# Antibody edits against the molybdopterin synthase sulfur carrier subunit

The antibody Fv covers a surface of the *Ogataea* molybdopterin synthase sulfur carrier subunit that spans several strands, an acidic loop and the C-terminal tail. All structures and effects described here come from computational prediction and may not match real binding.

Target sequence: MVAVAIEYFGPAKTYTNGVAHERVELTEPATLNTLIQHVGRSYSSEFAQYIVSSCGVVVNEDYVETERIGIEFFGKNIALQSGDVVGIIPPVSSG

Starting Fv: VH: QVHLVQSGAEVKKPGASVKVSCKASGYTDPFYMIHWVRQAPGQRLEWMGWINMAKDKTRYSQKFQDRVTITRDTSASTAYMELSSLRSEDTAVYYCALPYYDDDGELRQIWGQGTMVTVSS VL: DIVMTQSPDSLAVSLGERATINCKSSQNLSIFNKRINPLAWYQQKPGQPPKLLFYWLPFRLSGVPDRFSGSGSGTDFTLTISSLQAEDVAVYYCHQFLSKQRTFGGGTKVEIK

The predicted pose of the binder on its target:
Amino acid sequence: MVAVAIEYFGPAKTYTNGVAHERVELTEPATLNTLIQHVGRSYSSEFAQYIVSSCGVVVNEDYVETERIGIEFFGKNIALQSGDVVGIIPPVSSG
Amino acid sequence: QVHLVQSGAEVKKPGASVKVSCKASGYTDPFYMIHWVRQAPGQRLEWMGWINMAKDKTRYSQKFQDRVTITRDTSASTAYMELSSLRSEDTAVYYCALPYYDDDGELRQIWGQGTMVTVSS
Amino acid sequence: DIVMTQSPDSLAVSLGERATINCKSSQNLSIFNKRINPLAWYQQKPGQPPKLLFYWLPFRLSGVPDRFSGSGSGTDFTLTISSLQAEDVAVYYCHQFLSKQRTFGGGTKVEIK
């Protein structure tokens, strides 16, 4: 099991009923994609889609460049390790 | 309430090293980051680096990477910043900072009180 | 490194009037077609650590008064105080965290005219 923290900034908390951060335990191999799939199961598939299609992702406060493919998948899938802190950064409203 | 308490002011000679501590209290989540930022008198803020307190991972500013070491003691909830080969231009207030979420789920950023380091011959 | 340039260096504004602070980055900061801005604004009063006002612009932190607004994208960003109050006298810094080498602007001192 890999234990990570995930943080939901701003409007992302609407999908989590106000939960701004939480600890998540993932089976190995743990990746951004398996984390997002976990979030989709925990809250909704709509939230998982929103993250992949529209949100920025940071790992340990470093912005990670991700390739966007599919509803719940990043093309460049980042490995996660225990202790990692993942942030979900929603976009500003349409522009 | 989350608090960051830093070690006291230091006076050093050029060529010496300084190690500043930053103790986090009142925060129970082990998954957090500590940033180090300094400010020379009358100058802008300079980011020095961060440490992930859960996994002992660091990132350093390229300006300081040859001279700075950031470490942690998880049992004491304390981060340390050590700057070596001190010069007079390293005279500054050194801060640690911690983002955290309060009980209402609102993002906060807590700063330590600052540690004045004076480098003079 | 991404250089952050603030203007003006100092600004004197009458109480109740608008103060406008500009921040320009040496590189485009916006990601996802200008929809995500890894830029923060800080307020710093003498003898105190900085206080975070905006994070991932234009997200304003809880407890920051509504008279503060942040805007901009790309390379040009603005902090506006719509009606200056006495407690707003401070130095204001912009800060970018797009790159792994995080940098601050030179600061803008806001004073009462």

Binder residues are marked HC (heavy chain) or LC (light chain), and unmarked residues belong to the target. Numbering is sequential along each chain. Each step edits the baseline, meaning the best design so far.

## 1. HC F31→A / LC P58→I

HC F31 in CDR-H1 lies against A3, V4, A5, R23 and G83, and LC P58 in CDR-L2 touches V92. Given these edits, the Fv is predicted to bind the target worse, so neither is kept. LC I58 still reaches V92, but HC A31 makes no stable contact. Uncovering the strand patch is the probable cost, although the edits are not tested separately.

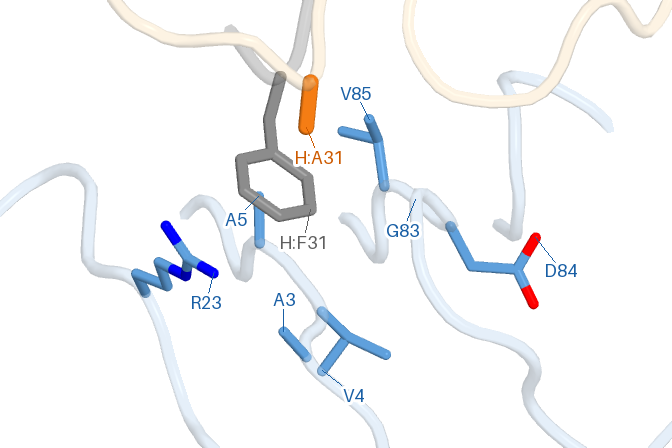
HC F31→A, with the old side chain gray, the new one orange and target residues including A3, V4, A5 and R23 blue. Only one of the repeated predictions is pictured each time, with dashes for its possible hydrogen bonds; the discussion ignores those that don't recur across predictions.

## 2. HC M33→Y

HC M33 in CDR-H1 rests on N60. When tyrosine is introduced, predicted binding declines, and methionine stays. HC Y33 hydrogen-bonds to N60 and reaches E61 and V85, but the hydrogen bonds from HC N52 to N60 and from LC R102 to the E61 backbone disappear. The ring may crowd an established polar network.

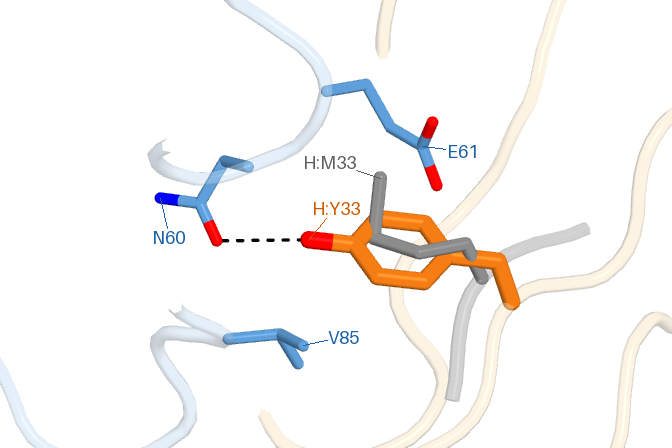
HC M33→Y beside N60, E61 and V85.

## 3. HC M33→L / LC R35→K

HC M33 touches only N60, while LC R35 in CDR-L1 contacts P91 and pairs with the V92 backbone. The predicted call is enhanced binding, and both edits enter the baseline. HC L33 extends to E61 and V85, and LC K35 keeps the arginine's contacts. Leucine plausibly adds packing without displacing nearby hydrogen bonds, but its contribution is not isolated.

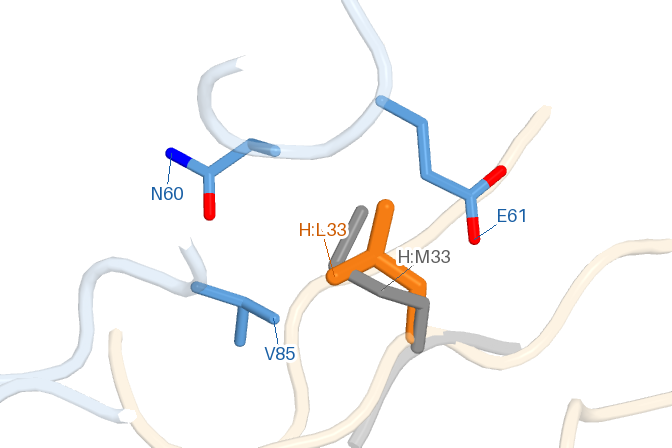
HC M33→L beside N60, E61 and V85.

## 4. HC N52→L / LC N37→K

HC N52 in CDR-H2 hydrogen-bonds to N60 and the G83 backbone, whereas LC N37 in CDR-L1 only grazes V92. With both edits, the Fv is expected to bind far worse, and the baseline stands. HC L52 merely touches G83, LC K37 has no lasting contact, and HC K55 loses its salt bridge to D84. Leucine cannot replace the amide's hydrogen bonds, which may explain part of the decline.

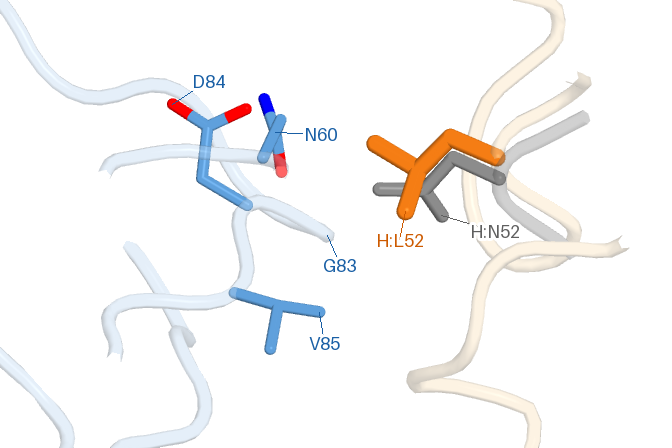
HC N52→L near N60, G83, D84 and V85.

## 5. LC I31→Q

LC I31 in CDR-L1 sits against Y63. When glutamine replaces it, modelled binding falls sharply, and the edit is dropped. LC Q31 does not hold Y63, and the backbone hydrogen bond between LC K35 and V92 is lost. The compact hydrophobic isoleucine may help position the whole loop.

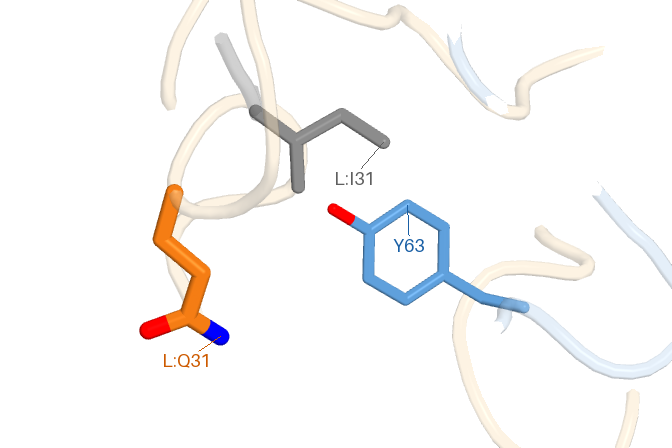
LC I31→Q beside Y63.

## 6. HC Y101→L

HC Y101 in CDR-H3 covers E7, A20 and H21. The prediction for leucine is reduced binding, so tyrosine remains. HC L101 touches E7 and F9 but leaves A20 and H21, while HC G105 and HC E106 lose their bonds to K13. A flat ring seems to suit this strand surface better than a branched aliphatic group.

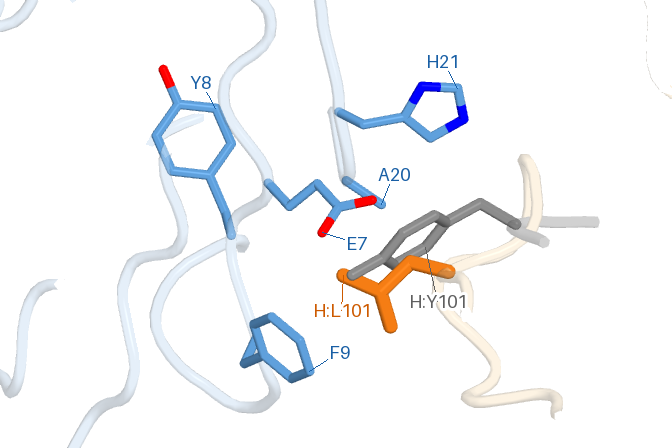
HC Y101→L among E7, F9, A20 and H21.

## 7. HC Y32→A / HC N52→L / HC K57→G

HC Y32 in CDR-H1 brushes V85, HC K57 in CDR-H2 brushes N60, and HC N52 bonds to N60 and G83. If given all three edits, the Fv is predicted to bind much worse, and none is retained. HC A32 and HC G57 make no stable contact, and HC L52 meets N60 without hydrogen bonding. The parallel with step 4 suggests that the asparagine matters, though it is not changed alone in either step.

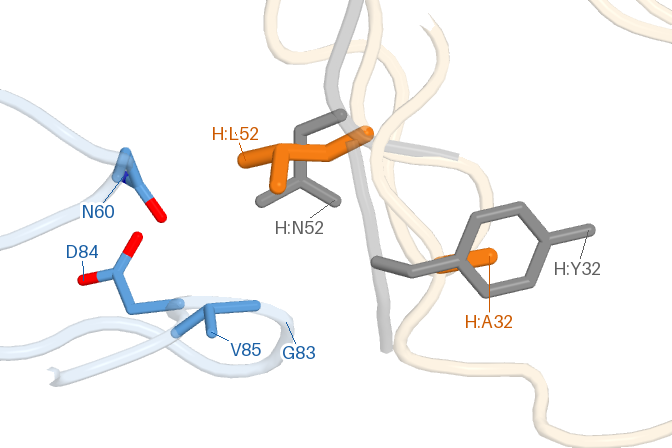
HC N52→L and HC Y32→A near N60, G83 and V85.

## 8. HC F31→I / HC W50→T / HC Y101→R

HC F31 covers the patch around V4, HC W50 in CDR-H2 touches N60, and HC Y101 spans E7, A20 and H21. When all three rings are replaced, predicted binding drops steeply, leaving the baseline unchanged. HC I31 misses A3 and R23, and HC T50 loses N60. HC R101 forms a salt bridge with E7 but lies near the positive K13. Lost packing and charge repulsion could both contribute.

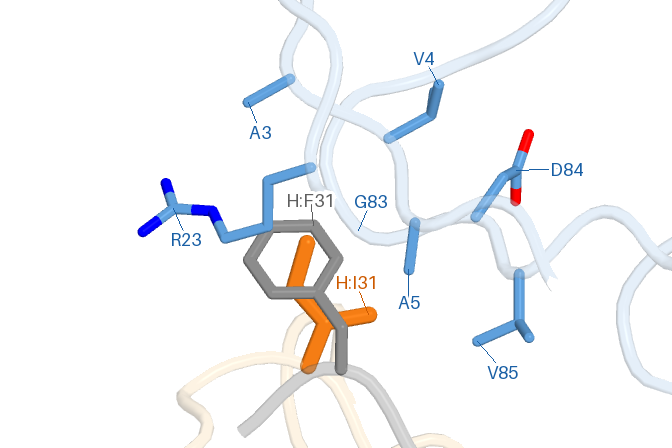
HC F31→I near A3, V4, A5, R23 and G83.

## 9. LC Y55→P

The framework residue LC Y55 leans on F9. The predicted call is greatly reduced binding, and the edit is discarded. LC P55 has no steady contact with the target. Proline removes an aromatic partner for F9 and may also distort the backbone leading into CDR-L2.

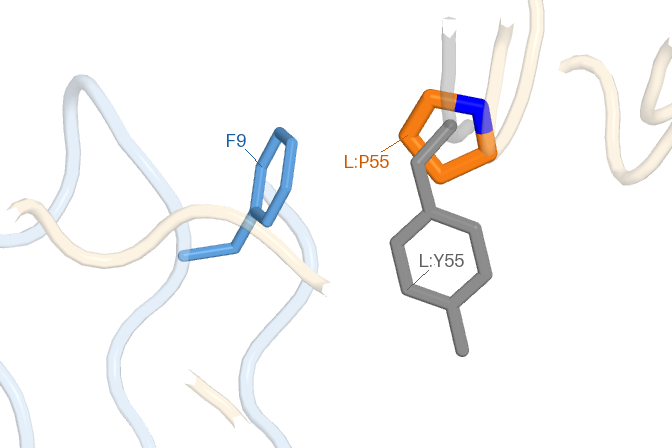
LC Y55→P beside F9.

## 10. HC L33→F / HC E106→G

HC L33 contacts N60, E61 and V85, and HC E106 in CDR-H3 forms a salt bridge with K13. With this pair, the Fv is predicted to bind worse, so the baseline holds. HC F33 reaches the same residues as leucine, but HC H35 loses its hydrogen bond to E61, and HC G106 makes no stable contact. This step alone cannot assign the decline to either edit.

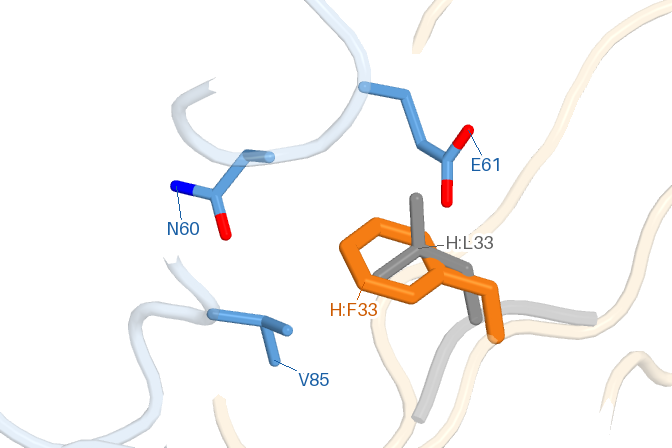
HC L33→F beside N60, E61 and V85.

## 11. HC L33→Y / LC I31→Y

HC L33 lies against N60, E61 and V85, and LC I31 against Y63. When both become tyrosine, computed binding declines severely, and neither edit is kept. Both tyrosines preserve those contacts, and HC Y33 adds a hydrogen bond to N60. However, HC H35 and HC N52 lose their bonds to E61 and N60, respectively. Crowding by a ring at HC 33 is again plausible, with an unknown contribution from LC Y31.

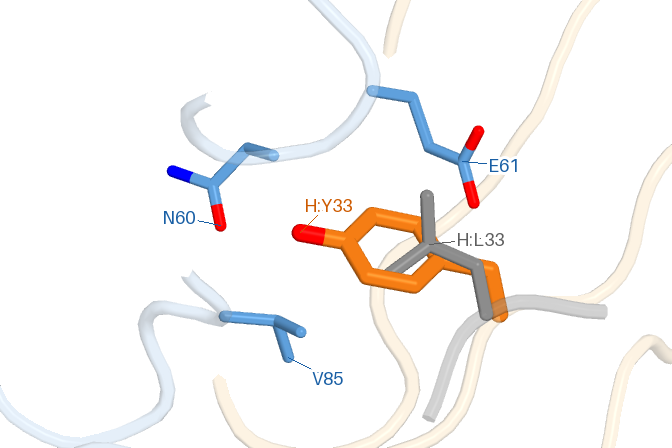
HC L33→Y beside N60, E61 and V85.

## 12. HC E106→G

HC E106, the salt-bridge partner of K13, now changes alone. The prediction is enhanced binding, and the edit joins the baseline. HC G106 only skims K13, so its contacts do not explain the gain; glycine may let CDR-H3 settle more comfortably. The result points to HC L33→F as the liability in step 10.

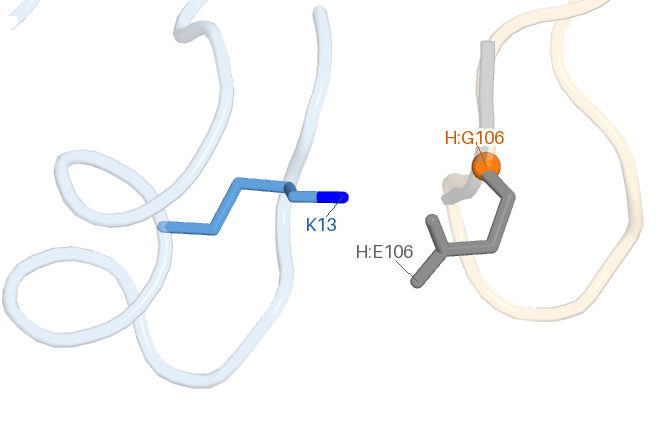
HC E106→G near K13.

## 13. HC P30→D / HC Y101→H

HC P30 in CDR-H1 has no stable target contact, while HC Y101 covers E7, A20 and H21 and now hydrogen-bonds to E7. Given both edits, the Fv is expected to bind far worse, and the pair is dropped. HC H101 keeps A20 and H21 but loses E7, and HC D30 gains no partner. The cause could be the lost E7 contact or a change in CDR-H1 shape.

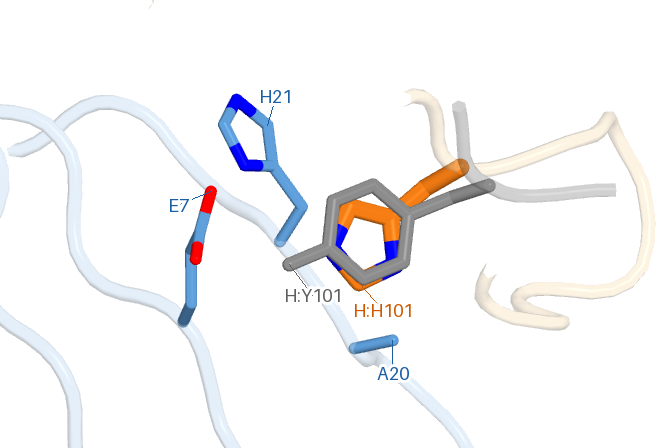
HC Y101→H near E7, A20 and H21.

## 14. HC K55→Q

HC K55 in CDR-H2 hydrogen-bonds to Q81, touches G83 and forms a salt bridge with D84. When glutamine is introduced, predicted binding holds about steady, and the baseline keeps lysine. HC Q55 hydrogen-bonds to N60, D84 and the S82 backbone. These neutral bonds apparently compensate for the lost charge pair.

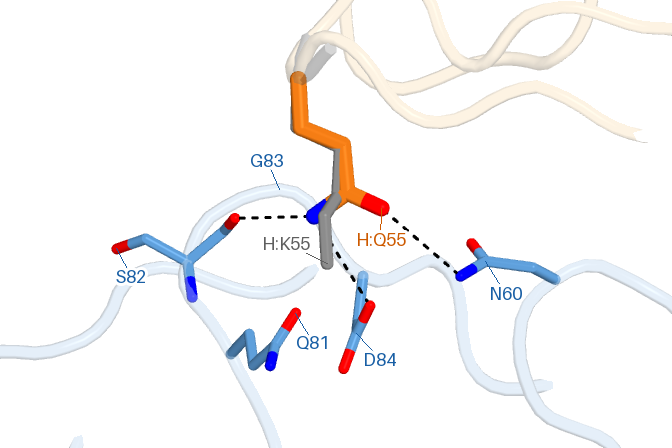
HC K55→Q among N60, Q81, S82, G83 and D84.

## 15. HC Y101→H

HC Y101, which contacts E7, A20 and H21, is the only residue edited here. The predicted call is essentially no change in binding, so the baseline stays. HC H101 again retains A20 and H21 without E7, suggesting that a smaller ring suffices. This implicates HC P30→D in step 13, perhaps because proline constrains CDR-H1.

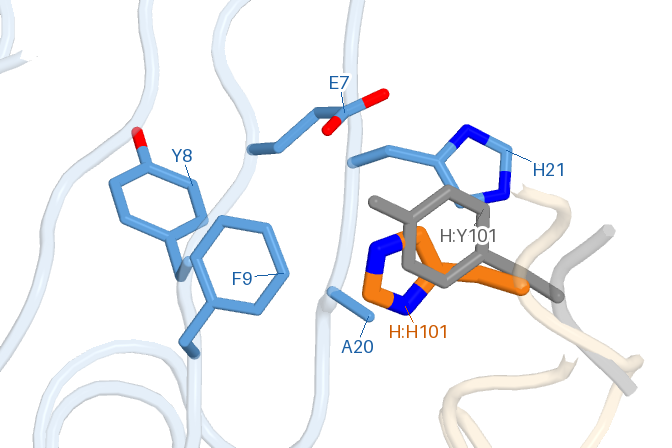
HC Y101→H among E7, Y8, F9, A20 and H21.

## 16. LC P38→A

LC P38 in CDR-L1 makes no lasting contact with the target. With alanine there, the Fv is predicted to bind much worse, and proline is retained. LC A38 also lacks a partner, but nearby LC K35 loses its backbone hydrogen bond to V92. The proline probably acts indirectly, shaping the loop that meets the target's tail.

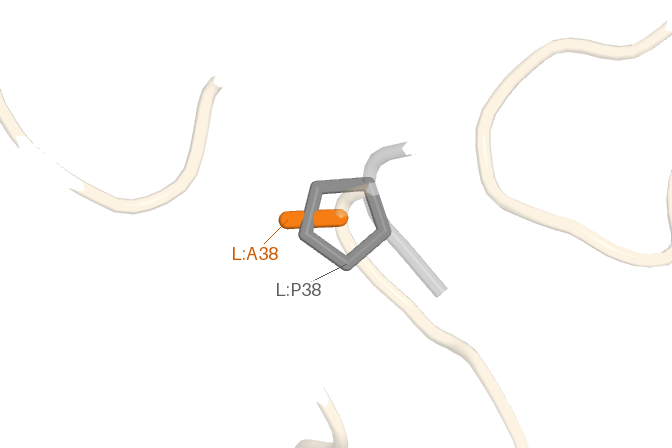
LC P38→A, with no target residue close enough to be drawn.

## 17. HC P99→L / HC Y101→H / LC P58→A

HC P99 in CDR-H3 has no stable contact, HC Y101 covers E7, A20 and H21, and LC P58 touches V92. When the three edits are introduced, predicted binding improves, and all are carried forward. HC L99 reaches F9, while LC A58 only grazes V92. HC H101 lies against F9, A20 and H21, hydrogen-bonding to E7 and, through its own backbone, to H21. Fuller enclosure of F9 is a plausible reason. Histidine alone is neutral in step 15, so the gain seems to need at least one proline replacement.

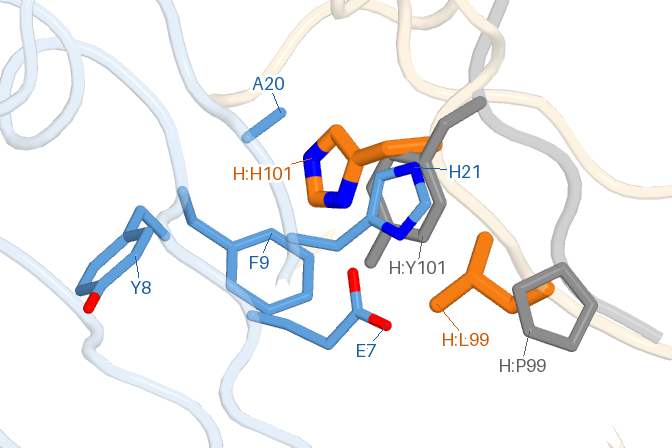
HC Y101→H and HC P99→L among E7, F9, A20 and H21.

## 18. HC A54→T / LC W56→V

HC A54 in CDR-H2 touches G83, and LC W56 in CDR-L2 spans V58 and I89. The prediction is strongly reduced binding, and both edits are discarded. HC T54 keeps G83, but LC V56 reaches only I89, and HC H101 loses H21. Valine is probably too small for this hydrophobic patch, although an effect of threonine cannot be excluded.

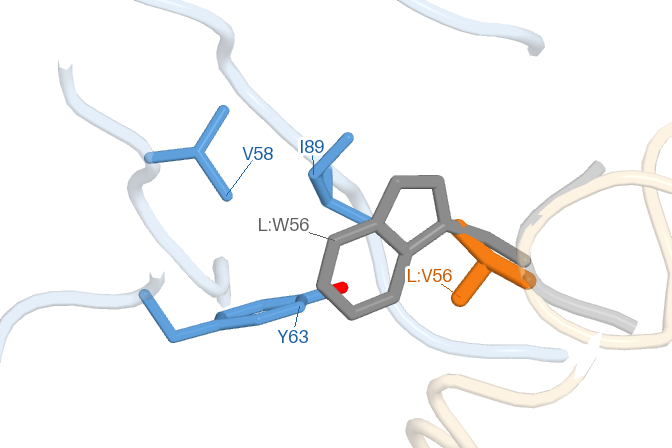
LC W56→V near V58, Y63 and I89.

## Final design and target preferences

The best design is the baseline from step 17, which is predicted to bind far better than the starting Fv. It carries HC M33→L / HC P99→L / HC Y101→H / HC E106→G / LC R35→K / LC P58→A.

Final Fv: VH: QVHLVQSGAEVKKPGASVKVSCKASGYTDPFYLIHWVRQAPGQRLEWMGWINMAKDKTRYSQKFQDRVTITRDTSASTAYMELSSLRSEDTAVYYCALLYHDDDGGLRQIWGQGTMVTVSS VL: DIVMTQSPDSLAVSLGERATINCKSSQNLSIFNKKINPLAWYQQKPGQPPKLLFYWLAFRLSGVPDRFSGSGSGTDFTLTISSLQAEDVAVYYCHQFLSKQRTFGGGTKVEIK

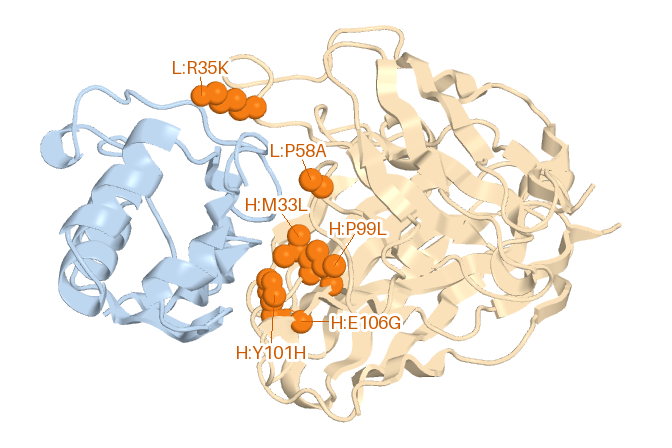
The final complex, with the target pale blue, the binder pale orange and side chains that differ from the start as orange spheres.

The predictions favor hydrophobic cover at several separate patches. F9 is surrounded by LC Y55, LC F59, HC L99, HC L107 and HC H101, and a ring at HC 101, either tyrosine or histidine, also covers A20 and H21. Isoleucine at LC 31 suits Y63. Large aromatics appear preferred at HC 31, over A3 to A5, and at LC 56, over V58 and I89, though that evidence comes from combined edits.

Around N60, E61 and D62, the predictions favor an intact polar network of HC H35, HC N52, HC R59 and LC R102, with leucine fitting alongside at HC 33. Salt bridges elsewhere seem less important: glutamine serves about as well as lysine at HC 55, and glycine is preferred to glutamate at HC 106.

The changes to avoid, on these predictions, are a ring at HC 33, loss of hydrogen bonding at HC 52, glutamine at LC 31 and proline at LC 55. LC P38 and probably HC P30 are also best left in place, since they appear to shape the binding loops without holding the target themselves.